Side-chain edits to a minibinder against an IrrE N-terminal-like protein

The binder covers a surface made of a loop, the strands beside it and parts of nearby helices on an IrrE N-terminal-like domain-containing protein from Aerococcaceae. Every structure here is computed, so read each effect on binding as a prediction, with no measurement behind it.

Target sequence: MDKMEKLMAEYDGELDFVFTKQMPDKLSGLLHDHTVYINSNQTKEKMIATIAEEIGHYETMIDHDITDYSNLNNWKEERKGRIWSYHKIIPSDELEEFVSDKEQVYNYEIAEQFEVPADIVEEAVLVYRVKGML

Starting binder, 66 residues: MDRAIEVLLRFLLDNGYLTEEDAEAVREMLRELARERGESEEAMQEAFSILFAIGVRLIRASARDQ

Structure prediction before any mutation:
């Protein structure tokens, strides 16, 4: 199984995944009830990141109340879900192992290794360094 | 398509959260979902719930870009 299939398989029986081209272009995905909708107008790497982010929202929601989107706490919960997803698709221990015996590793090499967009790598690495995890 | 759905779409369009092209895509998505579920009252309520969730995500995306 490829990375995207493995990620979805972890939630088989718990979440449904629906790929569709009928989403607004600026919306990458949506978690509604127990269904994750993925905008399939994206590259595979972006869809992997999108799936991980929506699962992150599912995993980090307090009381699973997805209908209260209007306040600052929901913004903080969006950030928590996004950070959770970085750990899922670029596990910090696997990243540390990948770079540990190398003198220089560029973001594009990490993106290829972990099959994720380079901008996600840049964000994940920054978060990990701030938190002292690299 | 339900009148409530069209009212919400109009709101999102008028406030710049959707383009006309994106609104047509969303209409088609909701129409297909309702058709798959037999176009019952429950299917239309679910379609509205999905549109509401889309609207919230679009509004939040616009706020974050500021």
């Amino acid at each position: 199984m490829d990375k995207m299939e493995k990620l979805m398989a972890e939630y088989d029986g718990e979440l449904d995944f629906v790929f569709t081209k009928q989403m607004p272009d600026k919306l990458s995905g949506l978690l509604h009830d127990h269904t994750v909708y993925i905008n399939s107008n994206q590259t595979k790497e972006k869809m992997i990141a999108t799936i991980a982010e929506e699962i992150g929202h599912y995993e980090t929601m307090i009381d699973h109340d997805i209908t209260d989107y209007s306040n600052l706490n929901n913004w903080k919960e969006e950030r928590k879900g996004r950070i959770w997803s970085y750990h899922k698709i670029i596990p910090s221990d696997e990243l540390e192992e990948f770079v540990s015996d190398k003198e220089q590793v560029y973001n594009y090499e990490i993106a290829e290794q972990f099959e994720v967009p380079a901008d996600i790598v840049e964000e994940a690495v920054l978060v990990y360094r701030v938190k002292g995890m690299l | 398509m339900d009148r409530a759905i069209e009212v919400l779409l109009r709101f999102l369009l008028d406030n710049g959260y959707l383009t006309e092209e994106d609104a047509e895509a969303v209409r088609e998505m909701l129409r297909e979902l309702a058709r798959e579920r037999g176009e019952s009252e429950e299917a239309m309520q679910e379609a509205f719930s999905i549109l509401f969730a889309i609207g919230v995500r679009l509004i939040r995306a616009s706020a974050r870009d500021q």

The target's loop presents nonpolar P24 and L27 among polar Q22, D25 and K26. Its strands contribute T20, L30, H32 and Y37, and its helices add acidic E54 and E78. The binder meets this surface mainly with its second and third helices. Each variant is made from the current lead, the best design so far, and compared with it. Edits always refer to binder residues.

The first variant, D22F, ranks far lower than the starting design. In the binder's second helix, D22 rests against target P24 and hydrogen-bonds to the backbone of target D25, despite the like charge nearby. The variant cannot be placed on the target reliably, so its contacts are unknown. Phenylalanine is bulky and cannot make that hydrogen bond, either of which could explain the drop.

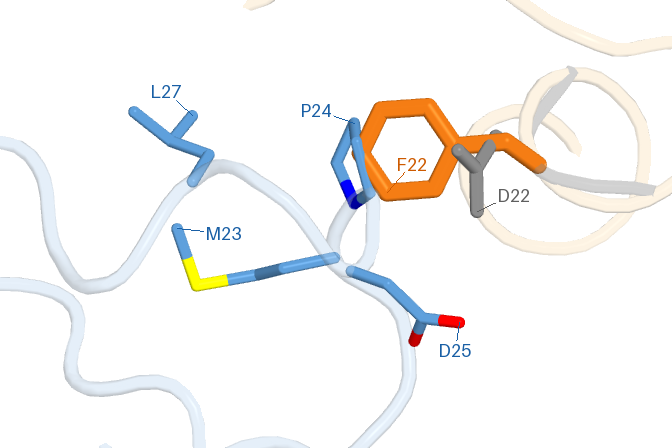
D22F laid onto the earlier design's pose near target P24 and D25, with the old side chain gray, the new one orange and target residues blue. Dashes in these pictures mark polar contacts in a single prediction; the text follows the consensus of the predictions, so the two can differ.

Pairing L58D with R60H, both in the third helix, is predicted to weaken binding severely. Binder L58 lies against target P24 and K26, while R60 touches target N74 and forms a salt bridge with E78. No dependable pose emerges for the variant. Aspartate puts charge into a nonpolar contact, and histidine is shorter than arginine and mostly neutral, so either edit could be responsible.

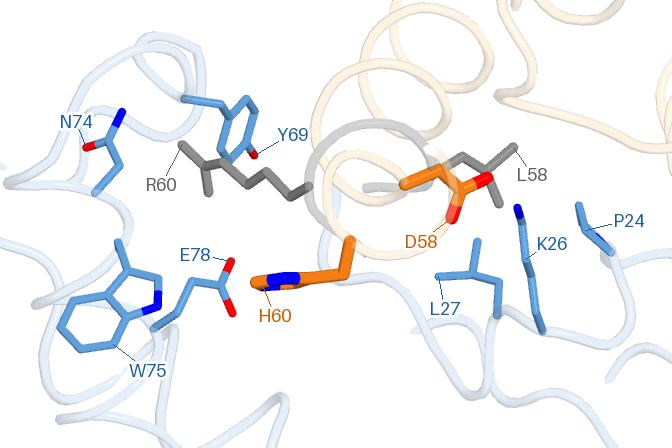
L58D and R60H laid onto the earlier design's pose, with target P24, K26, N74 and E78.

With V56K, predicted affinity falls. V56, in the third helix, leans on target Y69 in the starting design, and the variant's placement is uncertain. A long, charged lysine may fit poorly where a compact nonpolar side chain meets the aromatic ring.

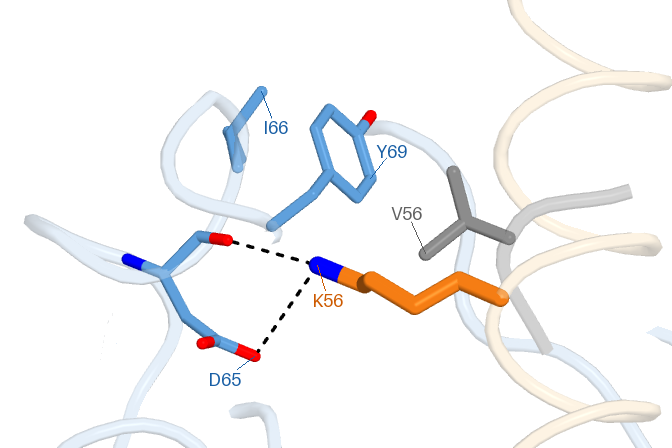
V56K with target D65, I66 and Y69.

Next door, R57L also ranks lower. The arginine lies along target L27 and L30, hydrogen-bonds to the backbone of G29 and forms a salt bridge with target E54. The variant has no trustworthy pose to inspect. One possibility is that a branched, wholly nonpolar side chain is ill suited to a site so near backbone groups and an acid.

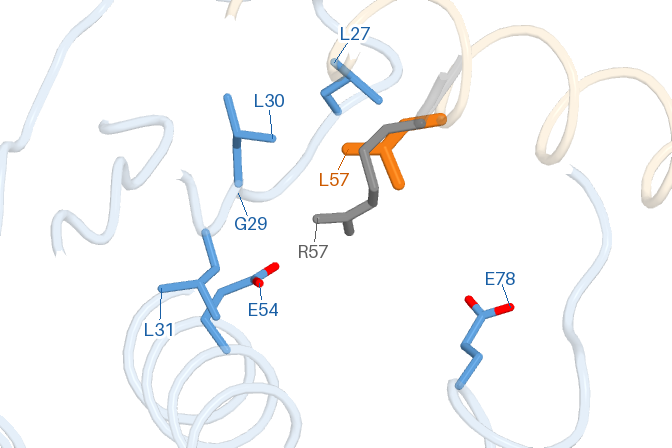
R57L with target L27, G29, L30 and E54.

I54M is predicted to strengthen binding. From the third helix, isoleucine touches target L27, whereas methionine keeps that contact and also reaches P24. Its longer, flexible side chain probably covers more of the loop's nonpolar surface. This variant becomes the current lead.

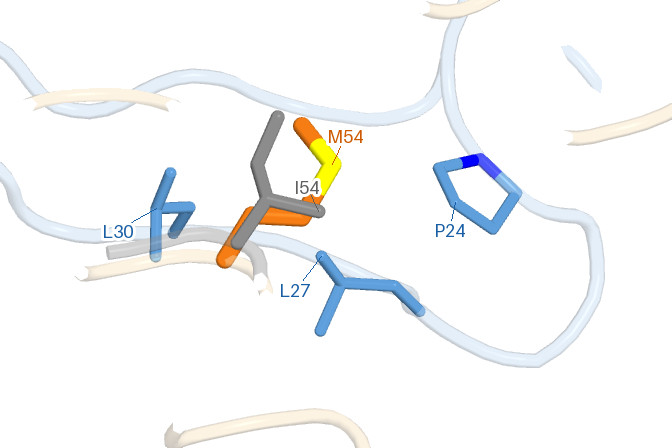
I54M with target P24, L27 and L30.

Predicted affinity falls steeply when D22N and E32R are made together. Both lie in the second helix, where D22 holds its backbone hydrogen bond to target D25 and E32 only grazes target Q22. The variant's position on the target is unresolved. Asparagine is close to aspartate in size, so this could reflect a need for the carboxylate, but the charge reversal at binder position 32 may equally be the cause.

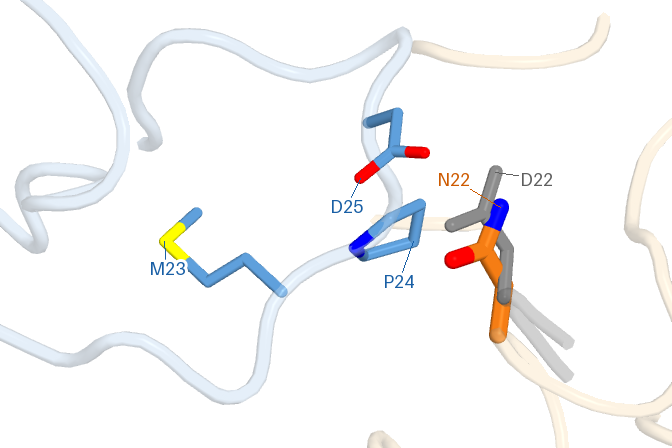
D22N with target M23, P24 and D25.

The combination of E28I and M29L, in the second helix, ranks higher. Binder E28 only skims target Q22 in the current lead, and isoleucine settles against it. Binder M29 touches target Q22 and Y37, while leucine meets T20 instead. Closer nonpolar packing over this end of the site may explain the gain, though neither edit can be credited separately. Both join I54M in the current lead.

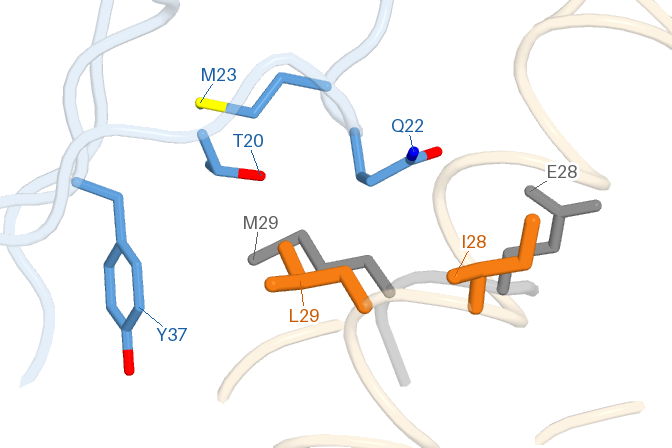
E28I and M29L with target T20, Q22, M23 and Y37.

L18F leaves predicted affinity about where it was. This residue sits in a binder loop, and both leucine and phenylalanine rest against target P24. The proline seems to accept either an aliphatic or an aromatic partner, and the larger ring finds nothing extra. The current lead keeps L18.

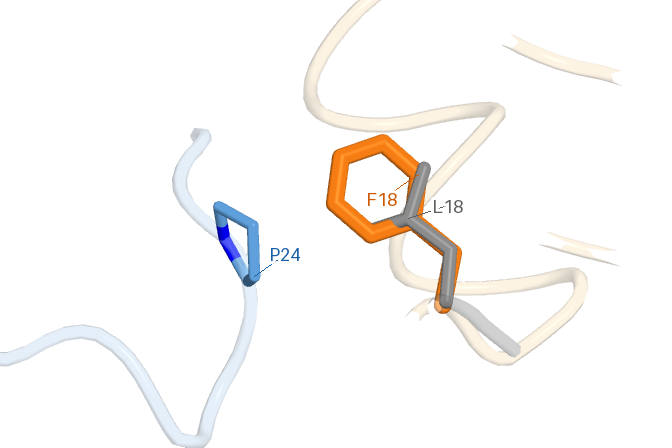
L18F with target P24.

V7D together with R57Q is predicted to weaken binding. Position 7, in the first helix, makes no lasting target contact as either residue. Glutamine at 57 still touches target L27 but gives up the hydrogen bond to G29 and the salt bridge with E54. Elsewhere, binder E46 loses a hydrogen bond to target H32, and binder R60 loses contact with N74. This variant alone cannot show which edit matters.

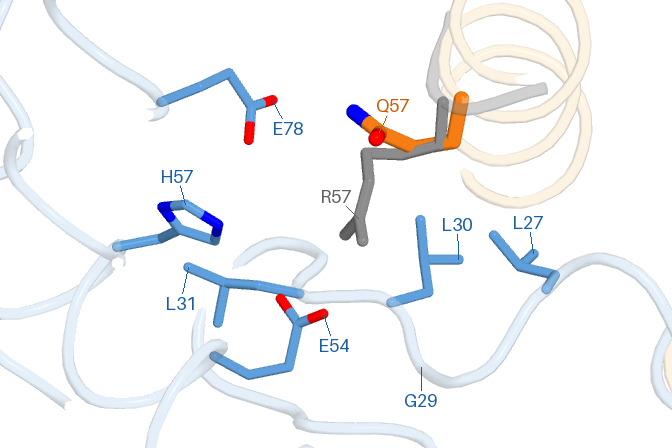
R57Q with target L27, G29, L30 and E54.

R57Q by itself ranks about level with the current lead. Again glutamine retains target L27 while the bonds to G29 and E54 disappear, along with binder R60's contact with N74. Those interactions therefore look dispensable, and the preceding drop points to V7D, alone or in combination, perhaps because a charge there disturbs the binder's own fold. Since leucine ranks lower at 57 and glutamine does not, a flexible side chain with a polar tip may be enough. R57 stays.

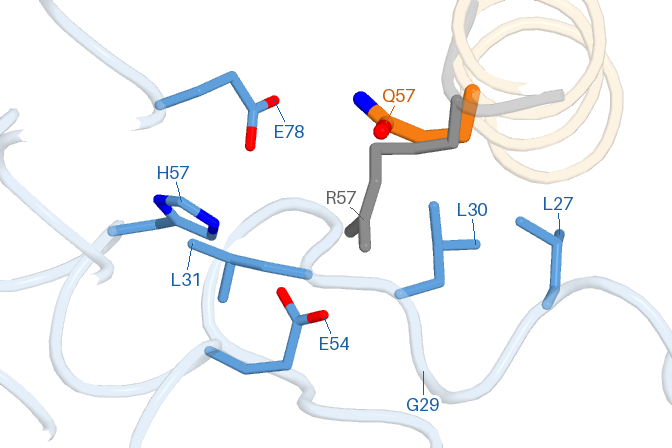
R57Q with target L27, G29, L30 and E54.

Predicted affinity rises with A61I. Alanine at this third-helix position has no persistent target contact, but isoleucine reaches target L27. As with I54M, added nonpolar reach appears to cover more of the target's loop. A61I is carried forward into the current lead.

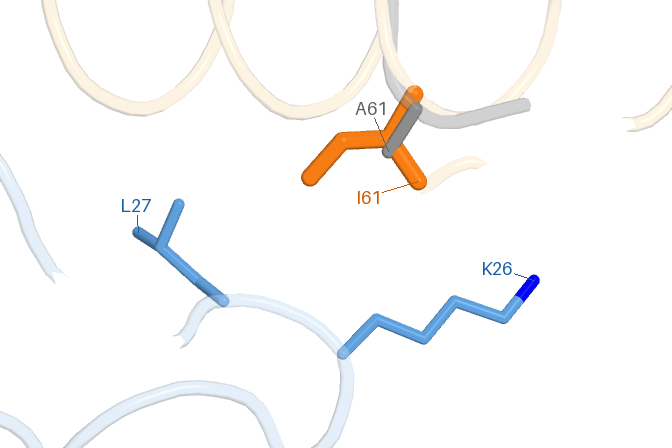
A61I with target K26 and L27.

A25K makes little difference to the ranking. In the second helix, alanine touches target Q22. Lysine keeps that contact and adds a salt bridge with target D25, while binder I61 also meets K26. If the new charge pair is exposed to water, it may gain little more than it costs to desolvate and immobilize the lysine. The edit is not kept.

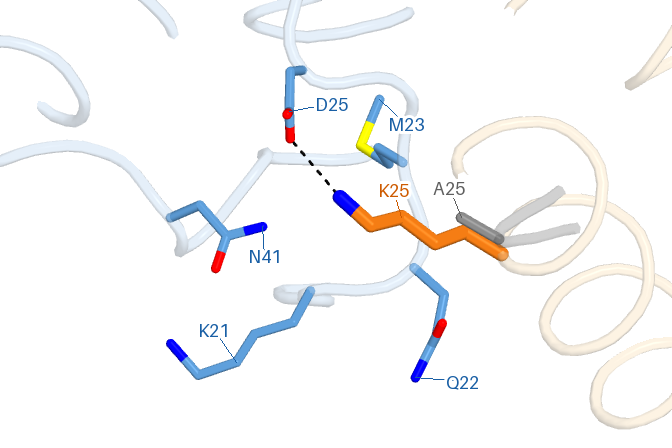
A25K with target K21, Q22, M23, D25 and N41.

With S49N, predicted affinity is essentially unchanged. The serine, in the third helix, hydrogen-bonds to target H32, whereas asparagine only brushes H32 and Y69. Meanwhile binder A53 gains contact with target Y69, and binder R60 hydrogen-bonds to the backbone of L72. These gains may offset the loss, or the serine's bond may contribute little. The current lead retains S49.

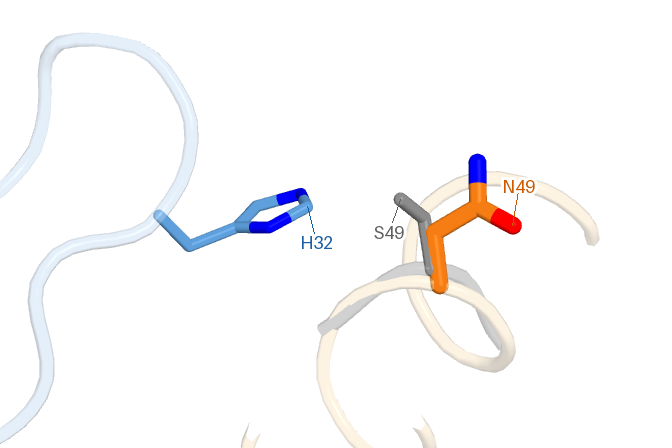
S49N with target H32.

I28T likewise ranks about the same. Threonine lies against target Q22 just as isoleucine does. Both branch close to the backbone, which suggests that a compact branched shape is sufficient and that a fully nonpolar side chain is not required beside this glutamine. I28 remains in place.

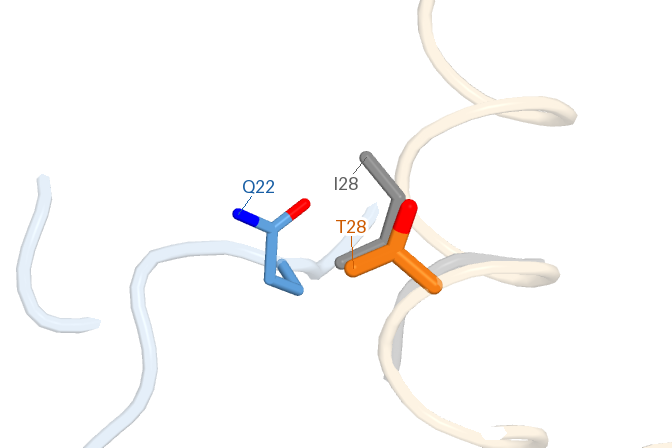
I28T with target Q22.

Combining A25K and R57Q has no clear effect on predicted binding. Lysine again touches target Q22 and pairs with D25, and binder I61 gains K26. Glutamine loses the arginine's bonds to target G29 and E54 and makes only glancing contact with L27, L30 and E78. Each edit is neutral alone, so there is no sign that a large gain is hiding a large loss. Neither is adopted.

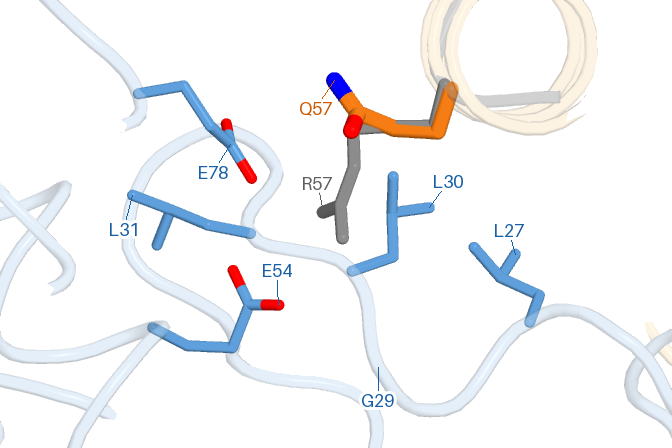
R57Q with target L27, G29, L30, E54 and E78.

L29D ranks far lower than the current lead. Leucine sits against target T20, and the aspartate variant yields no reliable pose. Both leucine and methionine make packing contacts from this position, so a short, charged side chain probably loses that packing and pays a penalty for being shielded from water.

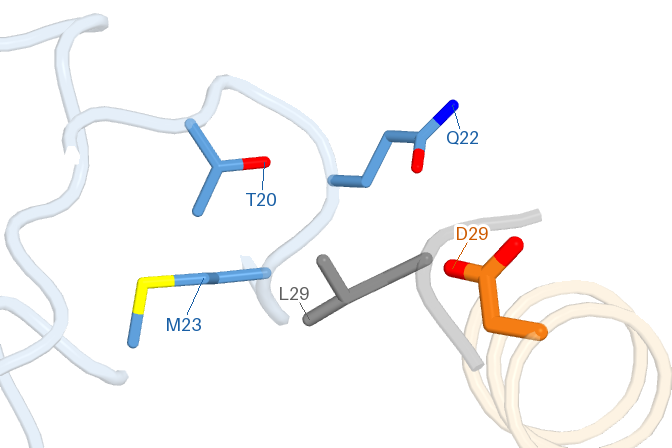
L29D with target T20, Q22 and M23.

The ranking holds roughly steady for A25K paired with S62A. Lysine keeps the contact with target Q22 and once more forms its salt bridge with D25. Position 62, in the third helix, has no regular target contact as serine or alanine. The salt bridge thus recurs without a predicted benefit, and the current lead is unchanged.

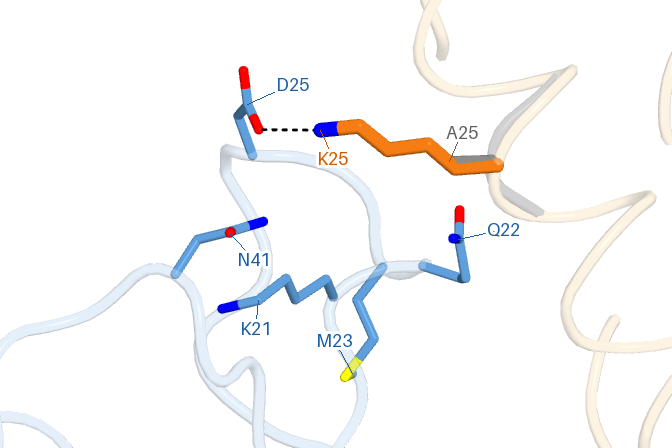
A25K with target K21, Q22, M23, D25 and N41.

L18S with L29M is predicted to weaken binding. Serine loses the leucine's contact with target P24, and methionine trades target T20 for Q22 and Y37. Binder L33 also loses target Y37, while binder I61 gains K26. Uncovering the proline is a plausible cost, but so is reversing half of the earlier pair E28I and M29L, and the two effects cannot be separated. Both edits are dropped.

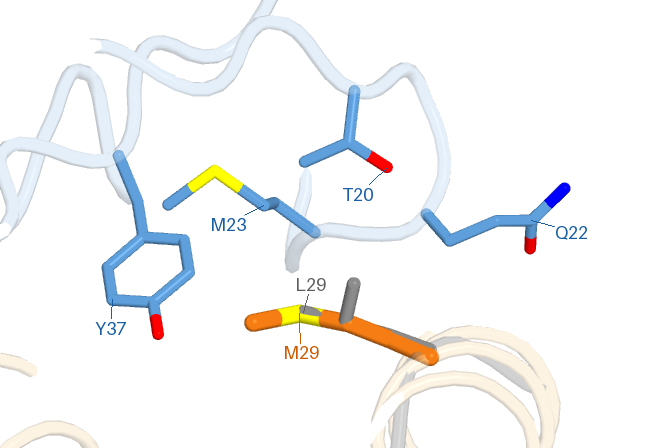
L29M with target T20, Q22, M23 and Y37.

The best design overall carries E28I, M29L, I54M and A61I. It ranks far higher than the start, and its interface is modeled with confidence.

Final binder: MDRAIEVLLRFLLDNGYLTEEDAEAVRILLRELARERGESEEAMQEAFSILFAMGVRLIRISARDQ

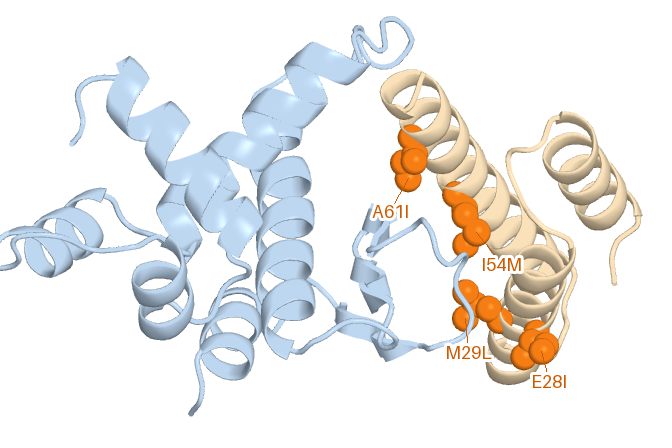
The final complex, with the target pale blue, the binder pale orange and side chains that differ from the start as orange spheres.

Against this target, the predictions chiefly favor nonpolar coverage of the loop bearing P24 and L27. Binder M54 spans both residues and I61 adds contact with L27, and each raises predicted affinity on its own. Binder L18, V26 and L58 gather around P24, with phenylalanine also accepted at 18. Near target T20 and Q22, the favored pairing is leucine at binder position 29 with isoleucine or threonine at 28. Binder L33, I50 and A53 extend the interface over target Y37, H32 and L30, though they are not edited here.

Among polar positions, the predictions favor keeping binder D22, with its hydrogen bond to the loop backbone, and accept arginine or glutamine at 57. Binder R60 is prudent to retain opposite target E78, although its contribution is not isolated. A salt bridge is no guarantee of a predicted gain, since adding one at binder position 25 or removing one at 57 changes little. The edits to avoid are phenylalanine at 22, leucine at 57, and charged replacements such as aspartate at 29 or lysine at 56. Aspartate at 7 or 58 and serine at 18 are also suspect, on the weaker evidence of paired edits.